Scientist: The target is the bacterial CRISPR-associated endoribonuclease Cas2: MFVIVTYDINEKRVDKVRRILRRYLSWVQNSVFEGEITIGKLEKCKKELQFVIVPEEDSIYFYIIENKNNYIKNVLGIEKDLDSYVY

The starting minibinder is: SEKAKARYVYNLAIFIVVGLIMLNDALKRGKTKRAKRIAKRIARLLKQYKKAAKGDYVGKYKEFKKRYKILVRFIKRLIKAIKAAGMPLN

Predicted complex (target, then binder):
């Protein structure tokens, strides 16, 4: 499956989150990762991230891109206003 | 190099897709002020993308080809949907 990941993580934890994501996906720029991944590896990645983040402060967004012109949005942590992640 | 430029264009396409998804979400939530800010940024990224994407060199690289085709198609459809919702991107 094709996945795009973006995140808004407290500076205390962001390096650990990046190190985890780099094992599964390719870094694009800023807080954005992408790549092809199996569902099993994606679930493993999410479990590792859940161990690091603080759900009340941190946000990780997974956009699963489908061939049907659709995406599925999954969120780890708190859902925030989305325009802040780009900058 | 041509491959480095292809990666730049590919990464820009990823960035544009993320921005368009967030713009669409802001519009669905009725967050008009936030949607306008995102739209201005996307319009600038689209200008950069259009300039950098001239030619067919991104598709030459197998590591990008499949996902880049998906990204281009997705960008096109998301822009169409956002314009139909009344948010200009030009």
């Amino acid at each position: 499956m094709f996945v795009i990941v973006t995140y808004d993580i407290n500076e205390k934890r962001v390096d650990k989150v990046r190190r985890i994501l780099r094992r599964y996906l390719s870094w694009v720029q800023n807080s954005v990762f992408e790549g092809e991944i199996t569902i099993g590896k994606l679930e493993k990645c999410k479990k590792e991230l859940q161990f690091v983040i603080v759900p009340e402060e941190d946000s990780i967004y997974f956009y699963i891109i489908e061939n049907k012109n659709n995406y599925i949005k999954n969120v780890l942590g708190i859902e925030k206003d989305l325009d802040s992640y780009v900058y | 190099s041509e491959k480095a430029k292809a990666r730049y264009v590919y990464n820009l396409a990823i960035f544009i897709v993320v921005g368009l998804i967030m713009l669409n979400d802001a519009l669905k939530r009725g967050k008009t002020k936030r949607a306008k800010r995102i739209a201005k940024r996307i319009a600038r990224l689209l200008k950069q993308y259009k300039k950098a994407a001239k030619g067919d060199y991104v598709g030459k690289y197998k590591e990008f080809k499949k996902r880049y085709k998906i990204l281009v198609r997705f960008i096109k459809r998301l822009i169409k949907a956002i314009k139909a919702a009344g948010m200009p991107l030009n």

Every structure and binding outcome here is a computer prediction, not a measurement.

Does Phe74Gln, in the binder's third helix, render it less effective at binding?

Colleague: Yes, far less effective, by prediction. Phe74 rests against the target's Ile65, Asn69, Asn70 and Tyr71. With glutamine, the binder docks differently and hydrogen-bonds to target Tyr63 instead. A polar amide probably covers that patch poorly.

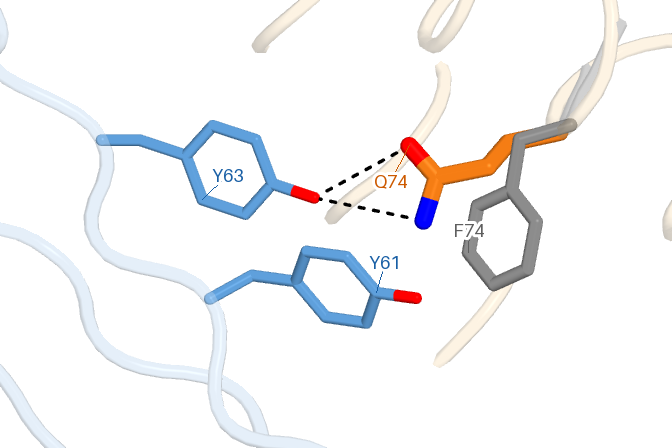
Phe74Gln near target Tyr61 and Tyr63, with the old binder overlaid on the new pose, the old side chain gray, the new one orange and target residues blue. The close-ups each come from a single predicted structure, whose polar contacts are dashed; the description keeps to bonds found in a majority of the models.

Scientist: If the binder carried Arg67Lys, in the same helix, would binding get stronger?

Colleague: Yes, it is predicted to strengthen. Lysine keeps arginine's packing on target Phe2 and its salt bridge to Glu34, and also touches Glu36. The slimmer tip may fit better between these glutamates. This mutant becomes the reference.

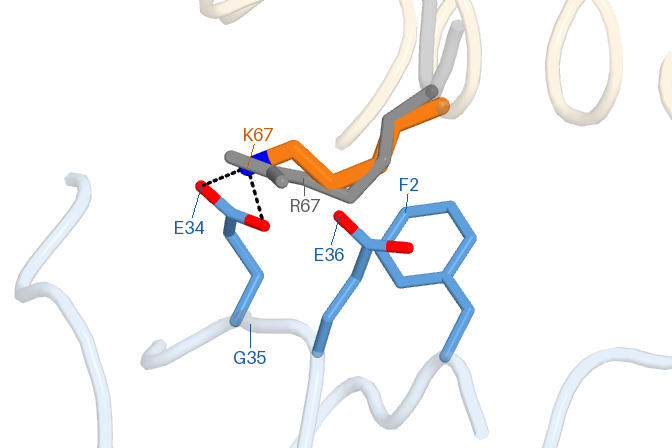
Arg67Lys beside target Phe2, Glu34 and Glu36.

Scientist: Would the Phe74Arg mutant bind less well than the reference?

Colleague: Yes, less well in the model. The binder adopts another pose, with arginine hydrogen-bonding to target Thr6 and Tyr63 and leaning on Tyr61. Those bonds apparently cannot replace the ring's packing around Ile65.

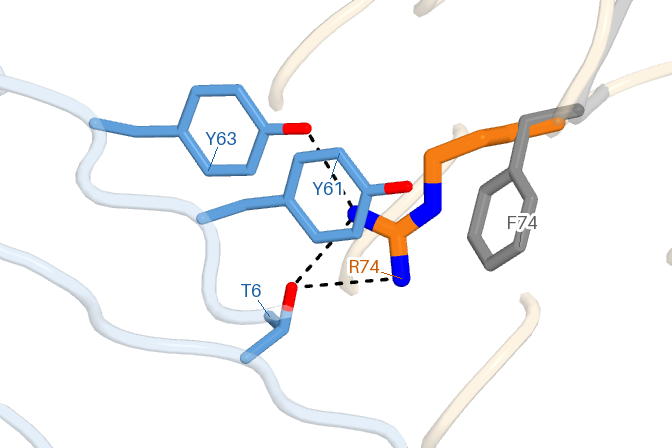
Phe74Arg near target Thr6, Tyr61 and Tyr63, with the old binder overlaid on the new pose.

Scientist: Does Ile21Val, in the first helix, make the binder less effective?

Colleague: Yes, predicted binding falls sharply. Ile21 packs against target Tyr63 and Tyr71, whereas valine ends up on Thr6 in a different pose. It may be too short to bridge the tyrosines.

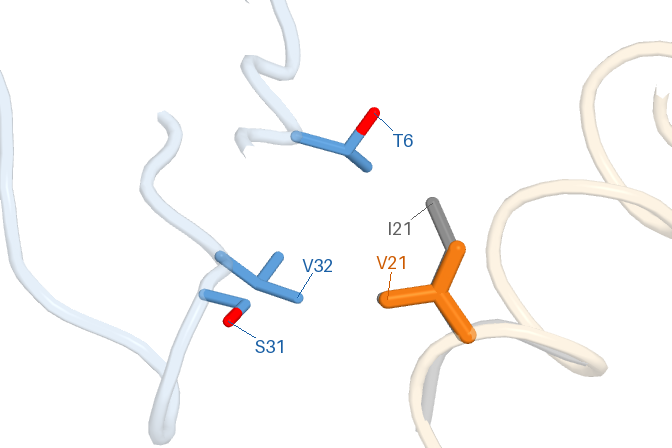
Ile21Val near target Thr6, Ser31 and Val32, with the old binder overlaid on the new pose.

Scientist: With Phe74His, would binding get stronger?

Colleague: No, it is expected to weaken greatly. No reliable pose emerges, so there are no new contacts to read. Histidine retains a ring, but perhaps one too small and polar for the target's Ile65 and Tyr71.

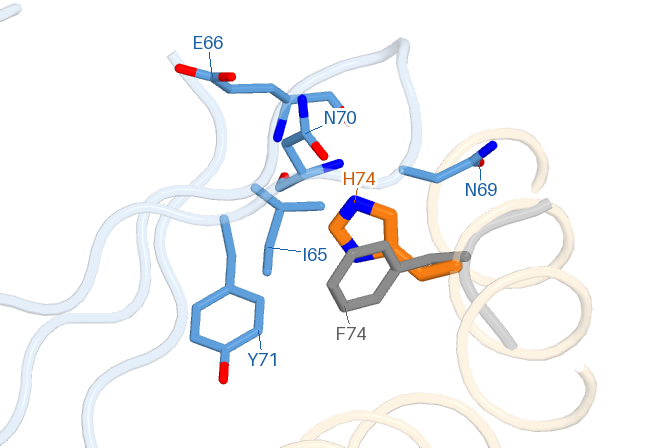
Phe74His overlaid on the earlier pose, near target Ile65, Asn69, Asn70 and Tyr71.

Scientist: Would the Ile21Phe mutant bind less well than the reference?

Colleague: No, it is predicted to bind better. Phenylalanine keeps contact with target Tyr63 and Tyr71 and also reaches Ile65, so it seems to fill this hydrophobic surface more fully. Binder Val18 gains packing on target Ile4 and Tyr63, although some packing is lost elsewhere. The reference now carries Arg67Lys+Ile21Phe.

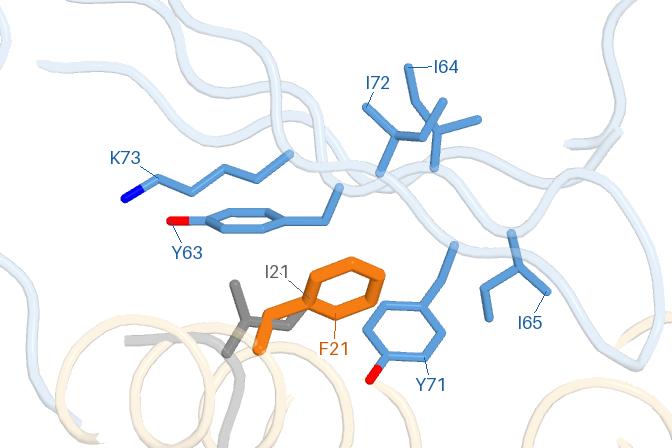
Ile21Phe beside target Tyr63, Ile65 and Tyr71.

Scientist: Does Phe74Met render the binder less effective?

Colleague: Yes, the predicted loss is large. In this reference Phe74 touches target Ile65 and Tyr71, but with methionine the model cannot place the binder with confidence. Being nonpolar is apparently not enough, and a flexible, unbranched chain may have the wrong shape.

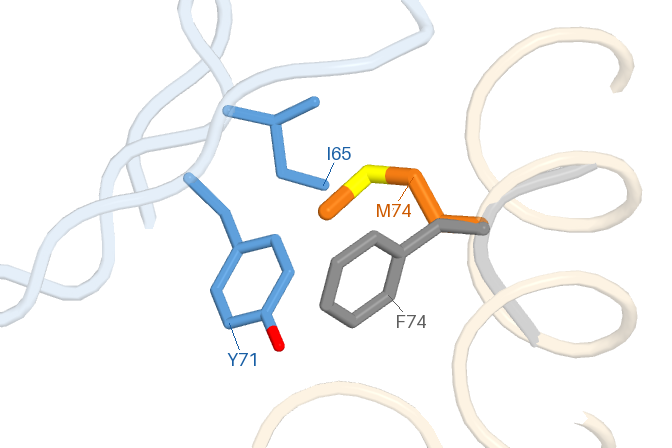
Phe74Met overlaid on the earlier pose, near target Ile65 and Tyr71.

Scientist: If the binder carried Lys67Tyr, would binding strengthen?

Colleague: No, the prediction is that it weakens. Tyrosine still packs on target Phe2 and Glu36, and hydrogen-bonds to the latter, but the salt bridge to Glu34 disappears. Binder Phe21 also loses touch with target Ile65. This acidic spot probably prefers a positive charge.

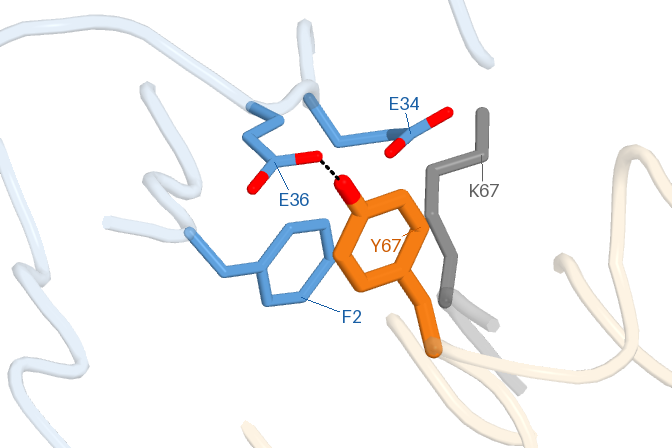
Lys67Tyr beside target Phe2, Glu34 and Glu36.

Scientist: Would the Phe74Leu mutant bind less well than the reference?

Colleague: No, better, according to the model. Leucine keeps target Ile65 and trades Tyr71 for Asn69. Elsewhere, binder Gly19 gains a backbone hydrogen bond to target Tyr87 and binder Arg29 a salt bridge to Asp81, while the first helix loses some packing on target Phe2 and Ile4. A compact, branched hydrophobe may sit best with Phe21 also on Ile65, though the contacts alone don't explain why leucine and methionine differ so much. Phe74Leu joins the reference.

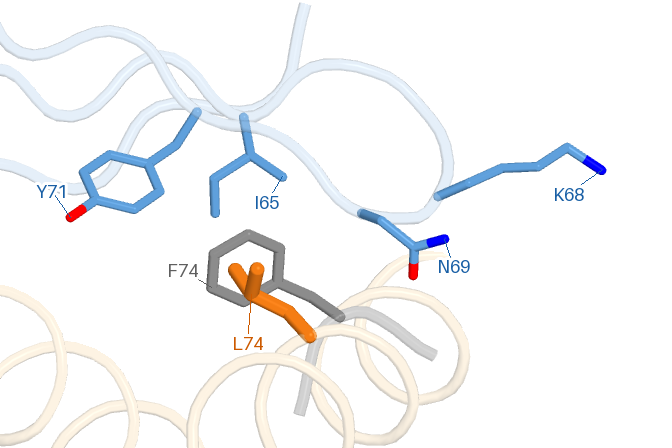
Phe74Leu beside target Ile65, Asn69 and Tyr71.

Scientist: Does Arg29His, late in the first helix, make the binder less effective?

Colleague: No, predicted binding is about equal. Arg29 forms salt bridges with target Glu79 and Asp81 but lies near the similarly charged Lys73. Histidine makes no lasting contact, so losing attraction and repulsion together may roughly cancel. The reference stands.

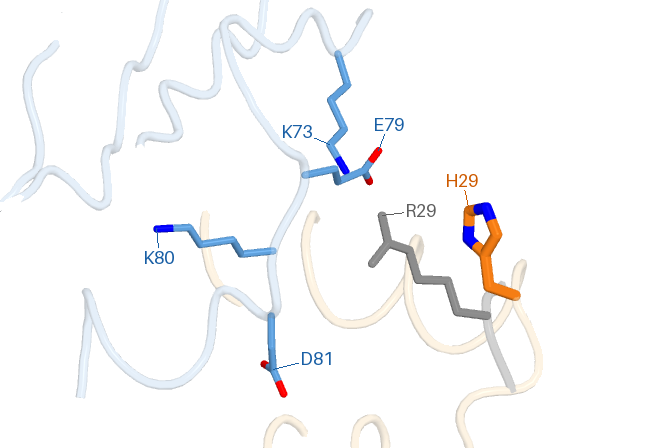
Arg29His near target Lys73, Glu79 and Asp81.

Scientist: With Leu23Tyr, also in that helix, would binding get stronger?

Colleague: No, it is predicted to become much weaker. Neither side chain has a steady target contact, yet the pose shifts, and the hydrogen bonds from binder Gly19 to target Tyr87 and binder Asn24 to target Tyr71 are lost. The bulkier ring might disturb the binder's own packing, but the contacts cannot establish that.

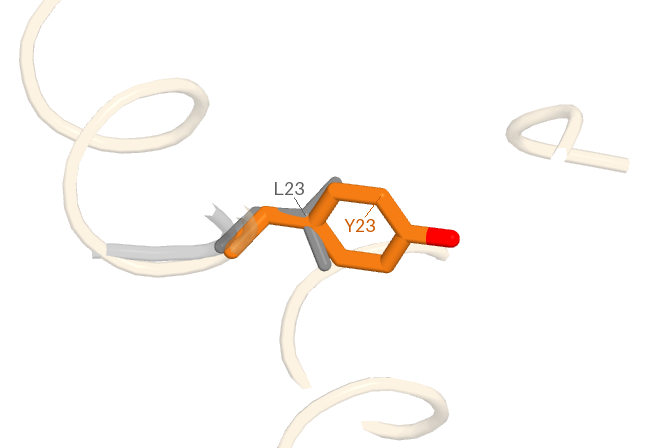
Leu23Tyr, with the old binder overlaid on the new pose and no target residue close enough to draw.

Scientist: Would the mutant with Lys62Pro, in a binder loop, bind less well?

Colleague: No, about as well in the prediction. Neither residue engages the target, and the loop appears to accept proline. The binder's Gly19 hydrogen bond drops out without evident cost.

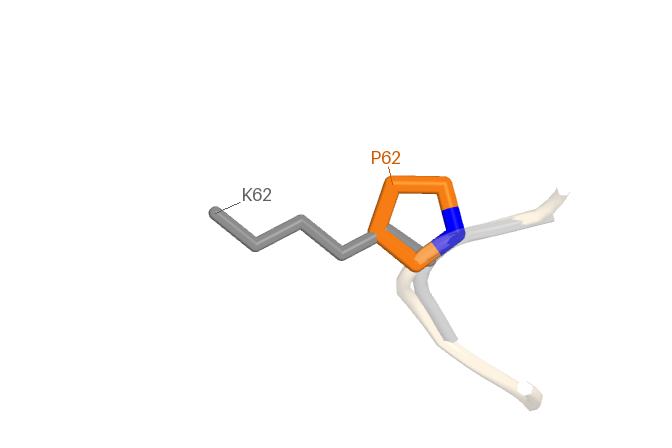
Lys62Pro, with no target residue close enough to draw.

Scientist: Does Met22Arg, in the first helix, render the binder less effective?

Colleague: No, it is modelled as similarly effective. Methionine packs on target Leu82, while arginine only grazes that residue, Thr6, Tyr63, Ser84 and Val86. Binder Val18 picks up target Thr6, and the Gly19 bond goes again. Firm packing at position 22 seems dispensable.

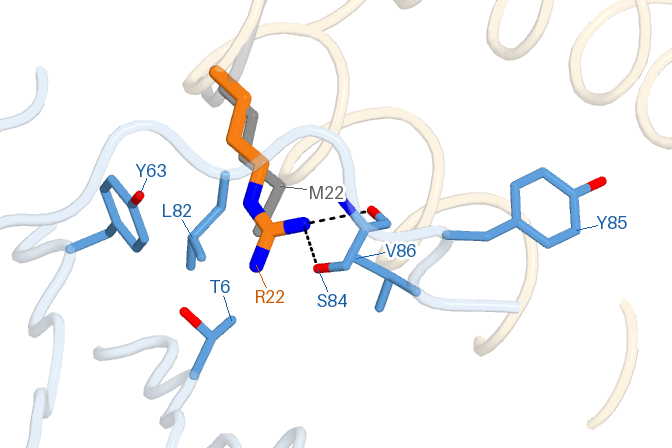
Met22Arg near target Thr6, Tyr63, Leu82, Ser84 and Val86.

Scientist: If the binder carried Arg29Lys, would binding strengthen?

Colleague: No, it is expected to stay about the same. Lysine keeps the salt bridge to target Glu79, remains near Lys73 and lets go of Asp81. As with histidine, that lost bridge seems to matter little.

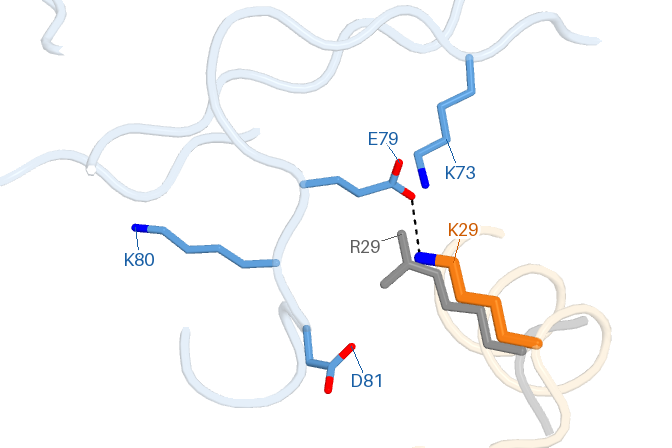
Arg29Lys near target Lys73, Glu79 and Asp81.

Scientist: Would Met87Ile, in the binder's tail, leave it binding less well than the reference?

Colleague: No, about as well by prediction. Neither side chain stays in touch with the target, so exchanging these hydrophobes has little to act on.

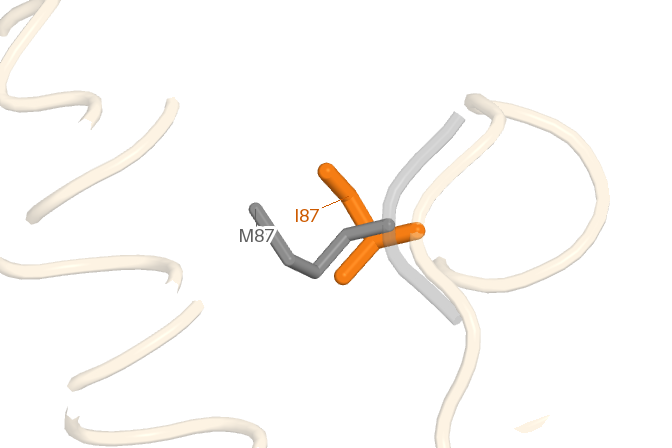
Met87Ile, with no target residue close enough to draw.

Scientist: Does Lys31Arg, in the loop after the first helix, make the binder less effective?

Colleague: No, computed binding is about level. Either residue forms a salt bridge with target Asp81, so either positive group seems to serve. Binder Arg29 loses its own bridge to that aspartate.

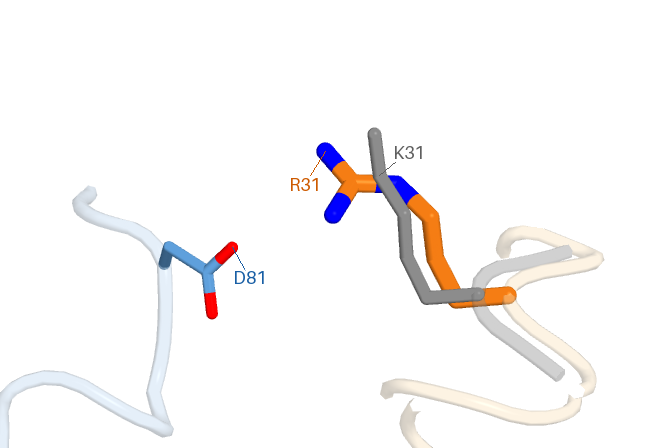
Lys31Arg beside target Asp81.

Scientist: With Arg73Glu, in the third helix, would binding get stronger?

Colleague: No, the prediction hardly moves. Arginine sits near the target's positive Lys68, and glutamate removes that repulsion and rests against it. No salt bridge appears, and water may screen the charges at this edge.

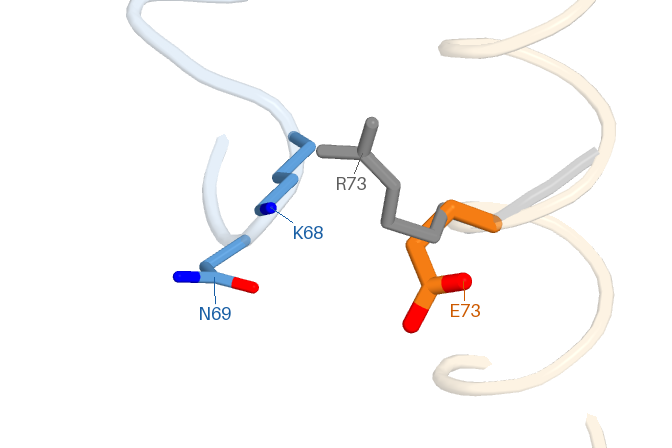
Arg73Glu near target Lys68 and Asn69.

Scientist: Would the Arg29Trp mutant bind less well than the reference?

Colleague: Yes, far less well in the model. The binder docks differently, with tryptophan against target Asn30 instead of Glu79 and Asp81. Histidine gave up those salt bridges harmlessly, so the large hydrophobic ring is the likelier cause.

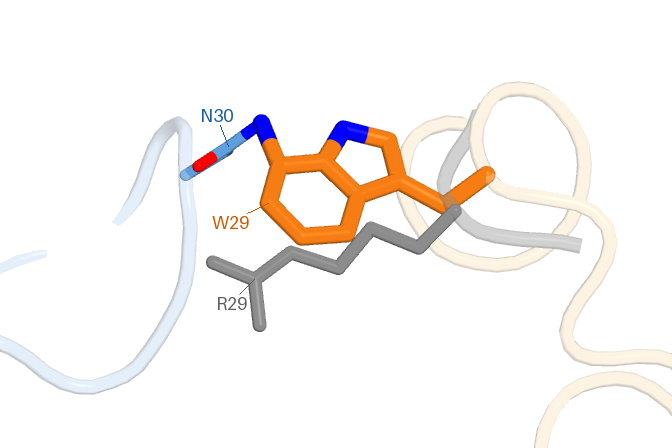
Arg29Trp near target Asn30, with the old binder overlaid on the new pose.

Scientist: Does Val18Ile, in the first helix, render the binder less effective?

Colleague: No, it is predicted to be about as effective. Valine packs on target Tyr87, whereas isoleucine touches Ile4, Thr6 and Val32. One hydrophobic fit seems to replace another, and the reference is unchanged.

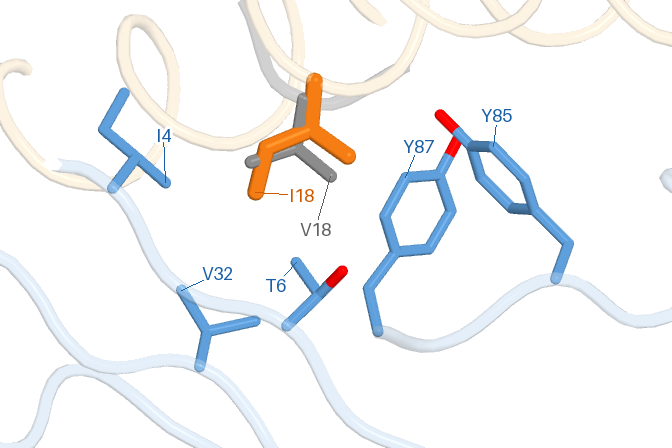
Val18Ile near target Ile4, Thr6, Val32 and Tyr87.

Scientist: Which design comes out best overall?

Colleague: The one with Arg67Lys+Ile21Phe+Phe74Leu, which has a confidently modelled interface and is predicted to bind far better than the start.

Its sequence is: SEKAKARYVYNLAIFIVVGLFMLNDALKRGKTKRAKRIAKRIARLLKQYKKAAKGDYVGKYKEFKKKYKILVRLIKRLIKAIKAAGMPLN

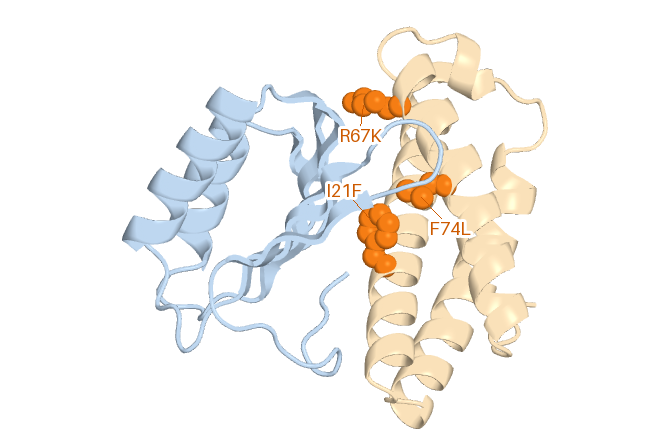
The final complex, with the target pale blue, the binder pale orange and the substituted side chains as orange spheres.

Scientist: What does this target want from a binder?

Colleague: The predictions favor well-fitted hydrophobic side chains over the target's strands. Binder position 21 does best with phenylalanine spanning target Tyr63, Ile65 and Tyr71, and position 74 with leucine against Ile65 and Asn69. At 67 they favor lysine, which packs on target Phe2 and pairs with Glu34.

Around these, binder Tyr10, Ile14, Phe15, Ile70 and Leu71 cover the target from Phe2 and Ile4 to Val28, Val32 and Glu34, while binder Arg34 and Arg37 pair with acidic residues in the target's tail. No substitution tests those positions. Binder position 18 accepts valine or isoleucine, and 22, 31, 62, 73 and 87 tolerate the substitutions tried, without gain.

The predictions argue against shrinking position 21, against glutamine, arginine, histidine or methionine at 74, and against tyrosine at 67. They also disfavor tryptophan at 29, where histidine and lysine are tolerated, and tyrosine at 23, even though that position makes no steady contact with the target.